Engineer: The target is a DUF2249 domain-containing protein from Rhodanobacter: MSANQTFHDLRAVDAAWPEYDLRQLPCPEPMQRALAVAGALAAGQAVQVLTPQKPLPLLDVLQARGLQTCVSALPDGGVCVLIRCPDHDGPTGA

The starting binder is a nanobody, numbered sequentially along its chain: QVQLQESGGGLVQPGGSLRLSCAASGDLSGVYAMGWYRQAPGHQRELVAVKYRHGPDEYTESVKGRFTISRDNARKMVYLQMNSLKPEDTAVYYCNAQKVDLESKPGPLYDYWGQGTQVTVSS

Co-folded model of the target and the binder:
């Protein structure tokens, strides 16, 4: 890919997936933004979105769209929703 | 930046068919939906069909069963097959791309539009 991204991606593959902190946004922007970042995922990619509370309507939509989700509590309040696009060629991330 | 170029519009008789094409270029990273909207004189622009990267295609009720949206990812093309055309389908049809800026957090959203192509259904 581009040479500039290569230099700055020293830990991108092994680092935490990109994190979008949506906790400070007014409704309905957190859901709109979360659906957009999730909607742009390629196979095997993931993102993390931070929301002030467990976002049940978002989770329902993501699951209906075939995306995987995992919710975990944050120590400073809110939750982290990990959103992953399955690998269509197999279950392993190889 | 995303650039969109429509083609395939024209004049057709009622009951006829047309296929609209939209060529996408530029930085398509973060594009999560592409689709077609239309605007008739004196009306607001309305959704016609959207192809999401994830999830089912979406159609406005009046075109269900007659129009089909499709995508050729290798050629970066989106198509709208329009069958059983009616005079009510007469409008300027616009290609749209919906993009999220993945590098900025918290992910600003952008819409990109083509210039539009005229579809006229008339005897």
């Amino acid at each position: 890919m581009s040479a500039n991204q290569t230099f700055h991606d020293l830990r991108a593959v092994d680092a935490a997936w990109p994190e979008y902190d949506l906790r400070q946004l007014p409704c309905p922007e957190p859901m709109q933004r979360a659906l957009a970042v999730a909607g742009a995922l390629a196979a095997g990619q993931a993102v993390q979105v931070l929301t002030p509370q467990k976002p049940l309507p978002l989770l329902d939509v993501l699951q209906a769209r075939g995306l995987q989700t995992c919710v975990s509590a944050l120590p400073d309040g809110g939750v982290c929703v990990l959103i992953r696009c399955p690998d269509h060629d197999g279950p392993t991330g190889a | 930046q995303v650039q969109l170029q429509e083609s395939g519009g024209g004049l057709v008789q009622p009951g006829g068919s047309l296929r609209l094409s939209c060529a996408a270029s530029g930085d398509l990273s973060g594009v999560y939906a592409m689709g077609w909207y239309r605007q008739a004189p004196g009306h607001q622009r309305e959704l016609v069909a959207v192809k999401y990267r994830h999830g089912p295609d979406e159609y406005t009720e009046s075109v269900k069963g007659r129009f089909t949206i499709s995508r050729d990812n290798a050629r970066k093309m989106v198509y709208l097959q329009m069958n059983s055309l009616k005079p009510e389908d007469t409008a300027v049809y616009y290609c749209n791309a919906q993009k999220v800026d993945l590098e900025s957090k918290p992910g600003p959203l952008y819409d990109y539009w083509g210039q539009g192509t005229q579809v006229t259904v008339s005897s």

Analyst: Every structure and binding change here is a computed prediction, unconfirmed by measurement.

Engineer: Gain, loss or no change from taking the binder's leucine 102 to histidine?

Analyst: A large predicted loss. Leu102, in CDR3, rests against the target's Val37 and makes a backbone hydrogen bond to Tyr20. The mutant has no reliable pose, but a polar ring may suit this greasy spot poorly.

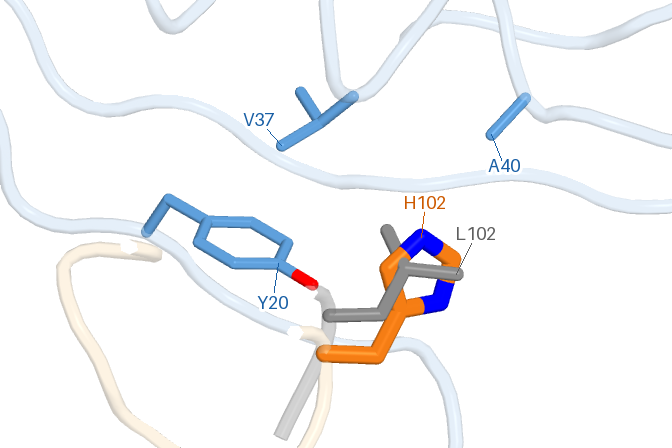
Leucine 102 to histidine near the target's Tyr20, Val37 and Ala40, with the old side chain gray, the new one orange and target residues blue. Each close-up shows one of several predicted models, with close polar atoms joined by dashes; some don't hold up in repeat predictions, and the text doesn't count them.

Engineer: Would glycine 55 to leucine, in CDR2, change how the binder holds the target?

Analyst: Yes, it is predicted to bind far more weakly. Gly55 only grazes the target's Arg65. With leucine the binder cannot be placed confidently, perhaps because there is little room for a bulky hydrocarbon.

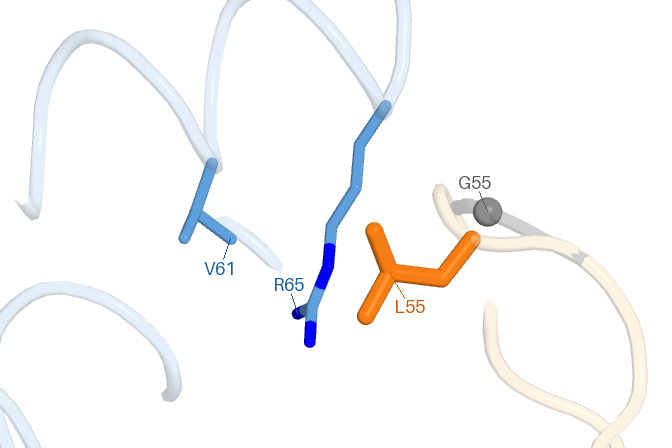
Glycine 55 to leucine, overlaid on the earlier pose, with the target's Val61 and Arg65.

Engineer: If we change tyrosine 32 to leucine in CDR1, do we lose affinity?

Analyst: Yes, predicted affinity falls sharply. Tyr32 lies over the target's helical Ala36, Gly39 and Ala40. The mutant's pose is uncertain, but such small residues plausibly form a surface better covered by a flat ring.

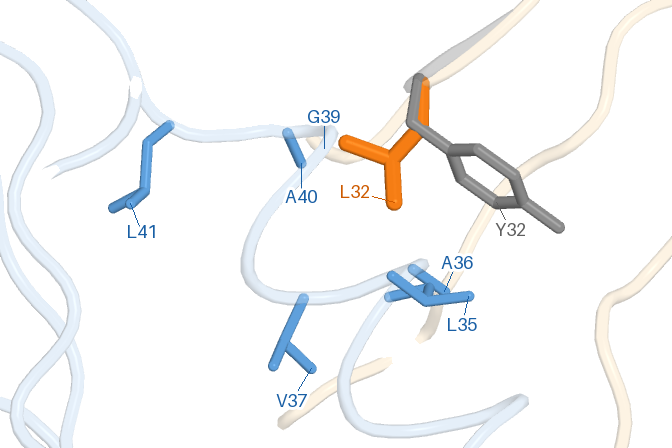
Tyrosine 32 to leucine, overlaid on the earlier pose, near the target's Ala36, Gly39 and Ala40.

Engineer: Does serine 104 to asparagine, in CDR3, weaken the interaction?

Analyst: No, the modelled interaction is essentially unaffected. Ser104 just brushes the target's Tyr20 and asparagine makes no lasting contact, so little seems at stake. We keep serine.

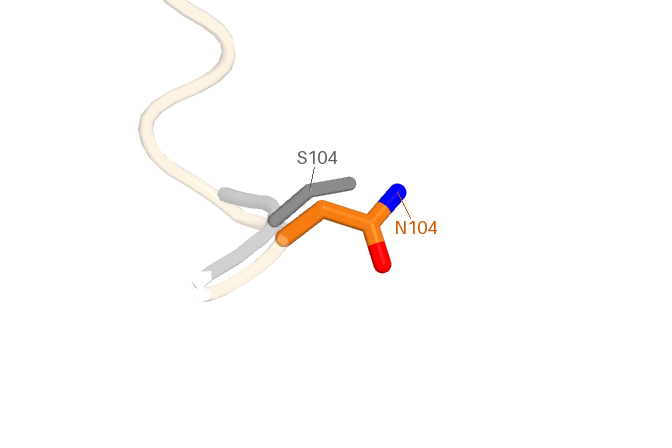
Serine 104 to asparagine, with no target residue close enough to draw.

Engineer: What happens to binding with histidine 54 to arginine, in CDR2?

Analyst: It is predicted to go down. His54 nestles against the target's Gly39, Leu67 and Cys85 and hydrogen bonds to the Leu41 backbone. Arginine keeps only the Cys85 contact, suggesting that a long, charged chain cannot replace the compact ring.

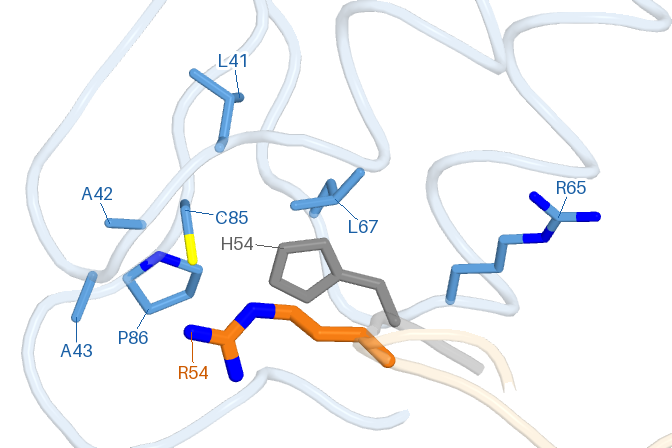
Histidine 54 to arginine among the target's Leu41, Leu67 and Cys85.

Engineer: Gain, loss or no change from tyrosine 32 to arginine?

Analyst: A large predicted loss, with no dependable pose. Like leucine, arginine lacks a ring to spread over the target's Ala36, Gly39 and Ala40, and it brings charge to a nonpolar patch.

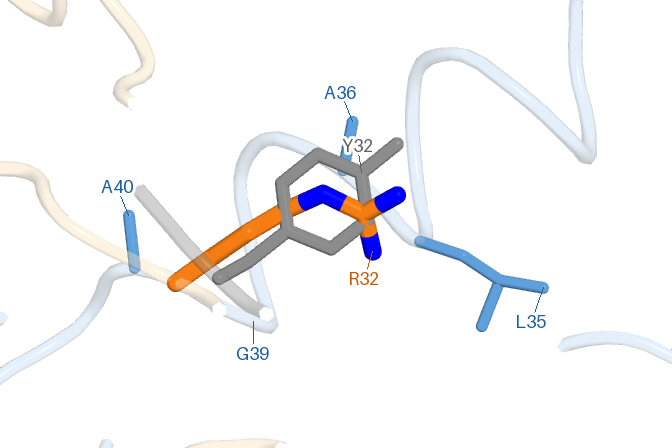
Tyrosine 32 to arginine near the target's Ala36, Gly39 and Ala40.

Engineer: Would leucine 102 to isoleucine bind any differently from the current lead?

Analyst: No, essentially no differently in the model. Isoleucine keeps the backbone bond to the target's Tyr20 but loses the Val37 contact, which therefore looks dispensable. Leucine stays.

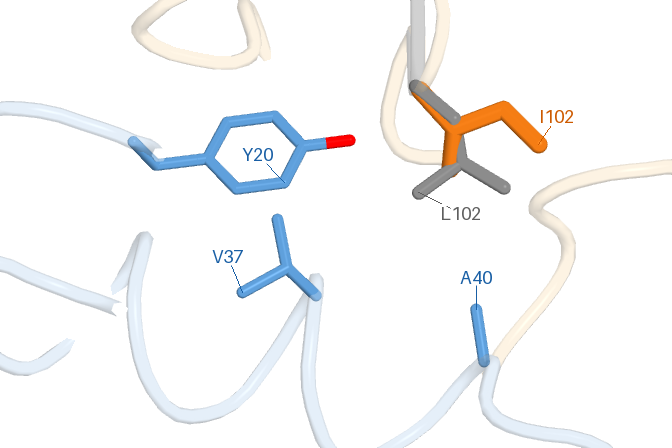
Leucine 102 to isoleucine beside the target's Tyr20, Val37 and Ala40.

Engineer: If we make histidine 54 to lysine, do we lose affinity?

Analyst: Yes, computed affinity drops steeply, and no convincing pose emerges. As with arginine, a flexible cation probably cannot combine histidine's packing with its bond to the target's Leu41.

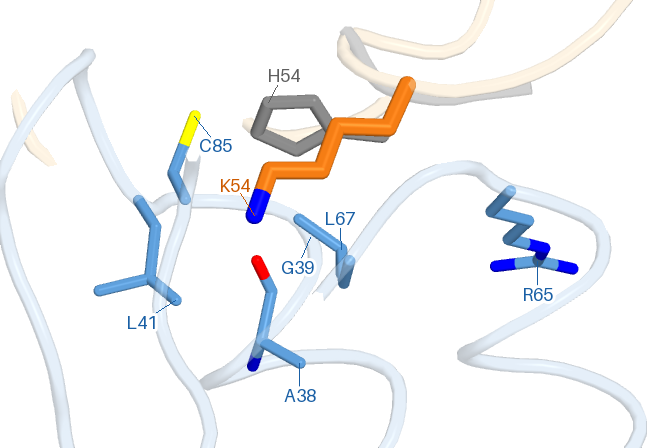
Histidine 54 to lysine, overlaid on the earlier pose, among the target's Gly39, Leu41, Leu67 and Cys85.

Engineer: Does leucine 102 to phenylalanine weaken the interaction?

Analyst: Yes, it is predicted to, and the pose is uncertain. With isoleucine tolerated and both rings disfavored, the space by the target's Tyr20 and Val37 seems to select for shape as well as hydrophobicity.

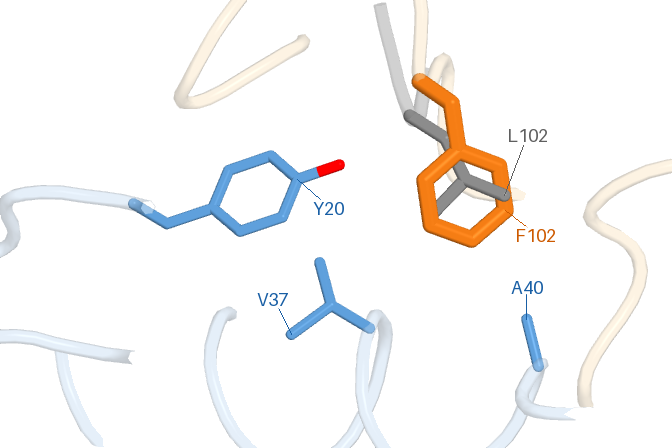
Leucine 102 to phenylalanine near the target's Tyr20, Val37 and Ala40.

Engineer: What happens with glycine 107 to histidine, in CDR3?

Analyst: Predicted binding stays put. Gly107 hardly reaches the target's Tyr20 and Arg33, whereas histidine leans on Tyr20, as the binder's Leu102 now does too. But Leu102 loses its backbone bond, and the binder's Lys105 leaves the target's Glu19 and Tyr20. These changes may cancel, and the starting design remains the current lead.

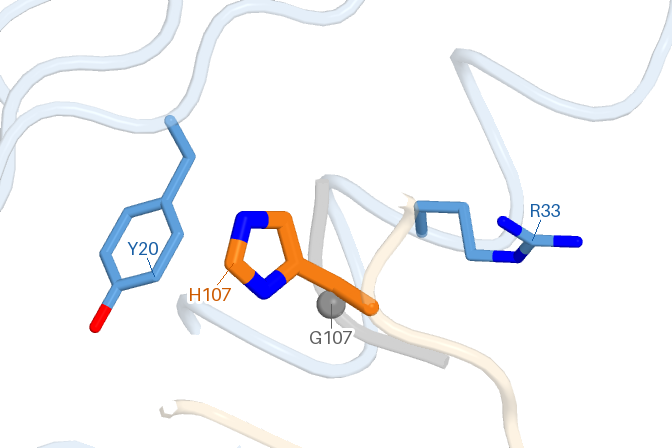
Glycine 107 to histidine beside the target's Tyr20 and Arg33.

Engineer: Gain, loss or no change from proline 106 to threonine, also in CDR3?

Analyst: A large predicted gain, making this the current lead. Threonine gives up proline's contact with the target's Leu25, keeps the backbone bond to Arg33 and adds a side-chain hydrogen bond to it. The binder's Lys105 trades packing against Glu19 and Tyr20 for a backbone-to-backbone bond with the target's Asp21. Removing proline's constraint may let the loop settle against that strand.

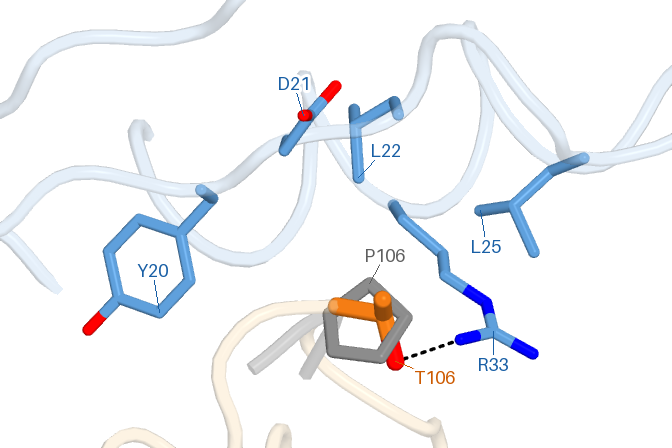
Proline 106 to threonine near the target's Asp21, Leu25 and Arg33.

Engineer: Would aspartate 101 to phenylalanine, in the same loop, alter binding?

Analyst: Yes, it is expected to be far weaker. Asp101 only skims the target's Tyr20, and phenylalanine finds no steady partner. The binder gains bonds from Arg53 to Leu41 and from Gly107 to Arg33, plus Leu102 packing against Ala40. However, it loses Lys105's bond to Asp21 and both of Thr106's to Arg33. Aspartate may be supporting the loop's shape.

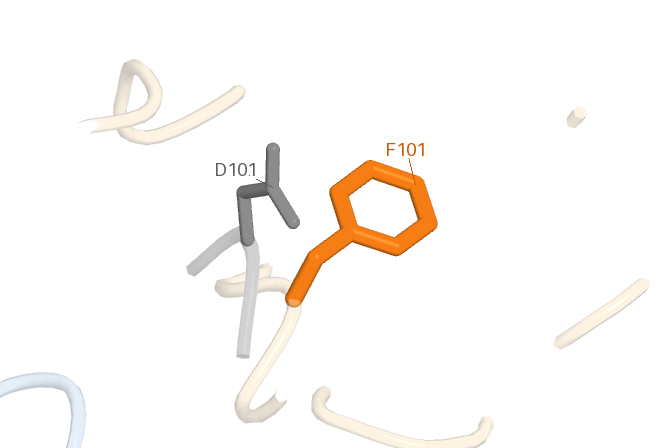
Aspartate 101 to phenylalanine, with no target residue near enough to show.

Engineer: If we make glycine 107 to methionine, do we lose affinity?

Analyst: Yes, predicted affinity falls. Methionine reaches much further than glycine, contacting the target's Tyr20, Leu22, Arg33 and Val37. But the binder's Val100 loses Val37, and Lys105 loses its bond to Asp21. Filling this pocket may come at the cost of the loop's placement.

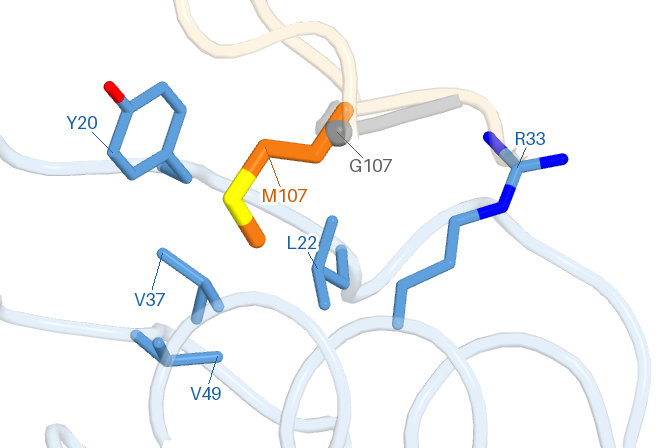
Glycine 107 to methionine among the target's Tyr20, Leu22, Arg33 and Val37.

Engineer: Does glycine 107 to leucine weaken the interaction?

Analyst: No, the modelled interaction tightens, and this becomes the current lead. Leucine meets the same target residues as methionine, but the Asp21 bond survives and the binder's Leu109 gains the target's Ala36. Val100 again loses Val37, and Thr106 loses its side-chain bond to Arg33. A shorter, branched chain seems to fill the pocket without dislodging the loop.

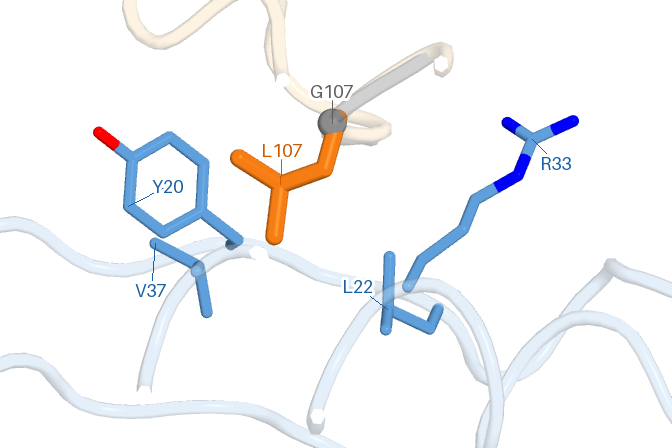
Glycine 107 to leucine among the target's Tyr20, Leu22, Arg33 and Val37.

Engineer: What happens with leucine 107 to phenylalanine?

Analyst: Predicted binding goes down sharply. The ring keeps leucine's partners and adds a backbone bond to the target's Arg33, while the binder's Arg53 bonds to Leu41 and Val100 regains Val37. Yet Lys105 loses Asp21 and Leu109 loses Gln32. The ring may be too bulky for the loop to stay seated.

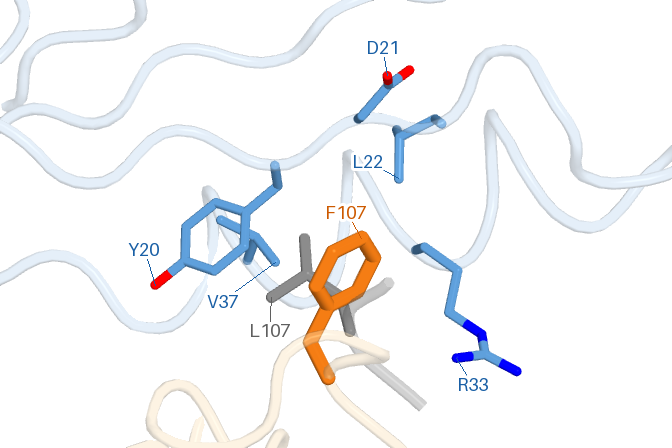
Leucine 107 to phenylalanine with the target's Tyr20, Asp21, Leu22, Arg33 and Val37.

Engineer: Gain, loss or no change from glycine 55 to serine?

Analyst: A predicted gain, and we keep it. Serine turns glycine's glancing contact into a hydrogen bond with the target's Arg65. The binder's Val100 recovers Val37, though Arg53 comes away from Gly39 and Ala40. A small hydroxyl apparently suits this polar spot where leucine does not.

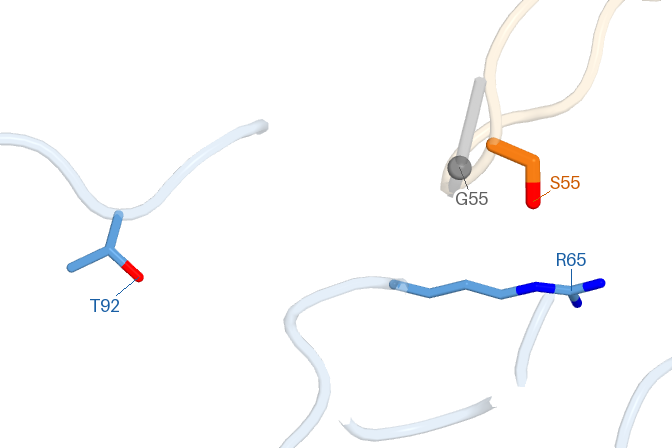
Glycine 55 to serine with the target's Arg65 and Thr92.

Engineer: Which design is best overall?

Analyst: The one combining proline 106 to threonine, glycine 107 to leucine and glycine 55 to serine. It has a confidently modelled interface and is predicted to bind far better than the start.

Its sequence is: QVQLQESGGGLVQPGGSLRLSCAASGDLSGVYAMGWYRQAPGHQRELVAVKYRHSPDEYTESVKGRFTISRDNARKMVYLQMNSLKPEDTAVYYCNAQKVDLESKTLPLYDYWGQGTQVTVSS

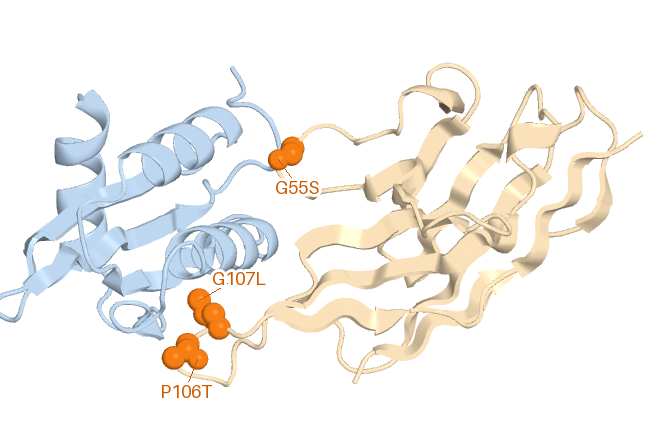
The final complex, with the target pale blue, the binder pale orange and the changed side chains as orange spheres.

Engineer: What does this target want from a binder?

Analyst: The predictions favor the binder's aromatic Tyr32 over the target's small helical residues, compact His54 by the Leu41 backbone, and small, polar Ser55 facing Arg65. In CDR3 they favor leucine or isoleucine at 102, threonine at 106, and leucine at 107 to fill the pocket between the target's Tyr20, Leu22, Arg33 and Val37. The binder's Val100 and Leu109 add nonpolar packing along the helix.

They disfavor leucine or arginine at binder position 32, long cations at 54, leucine at 55, rings at 101 or 102, and methionine or phenylalanine at 107. The backbone bond from the binder's Lys105 to the target's Asp21 looks worth preserving, since every replacement that breaks it is predicted to bind more weakly, even with new contacts elsewhere.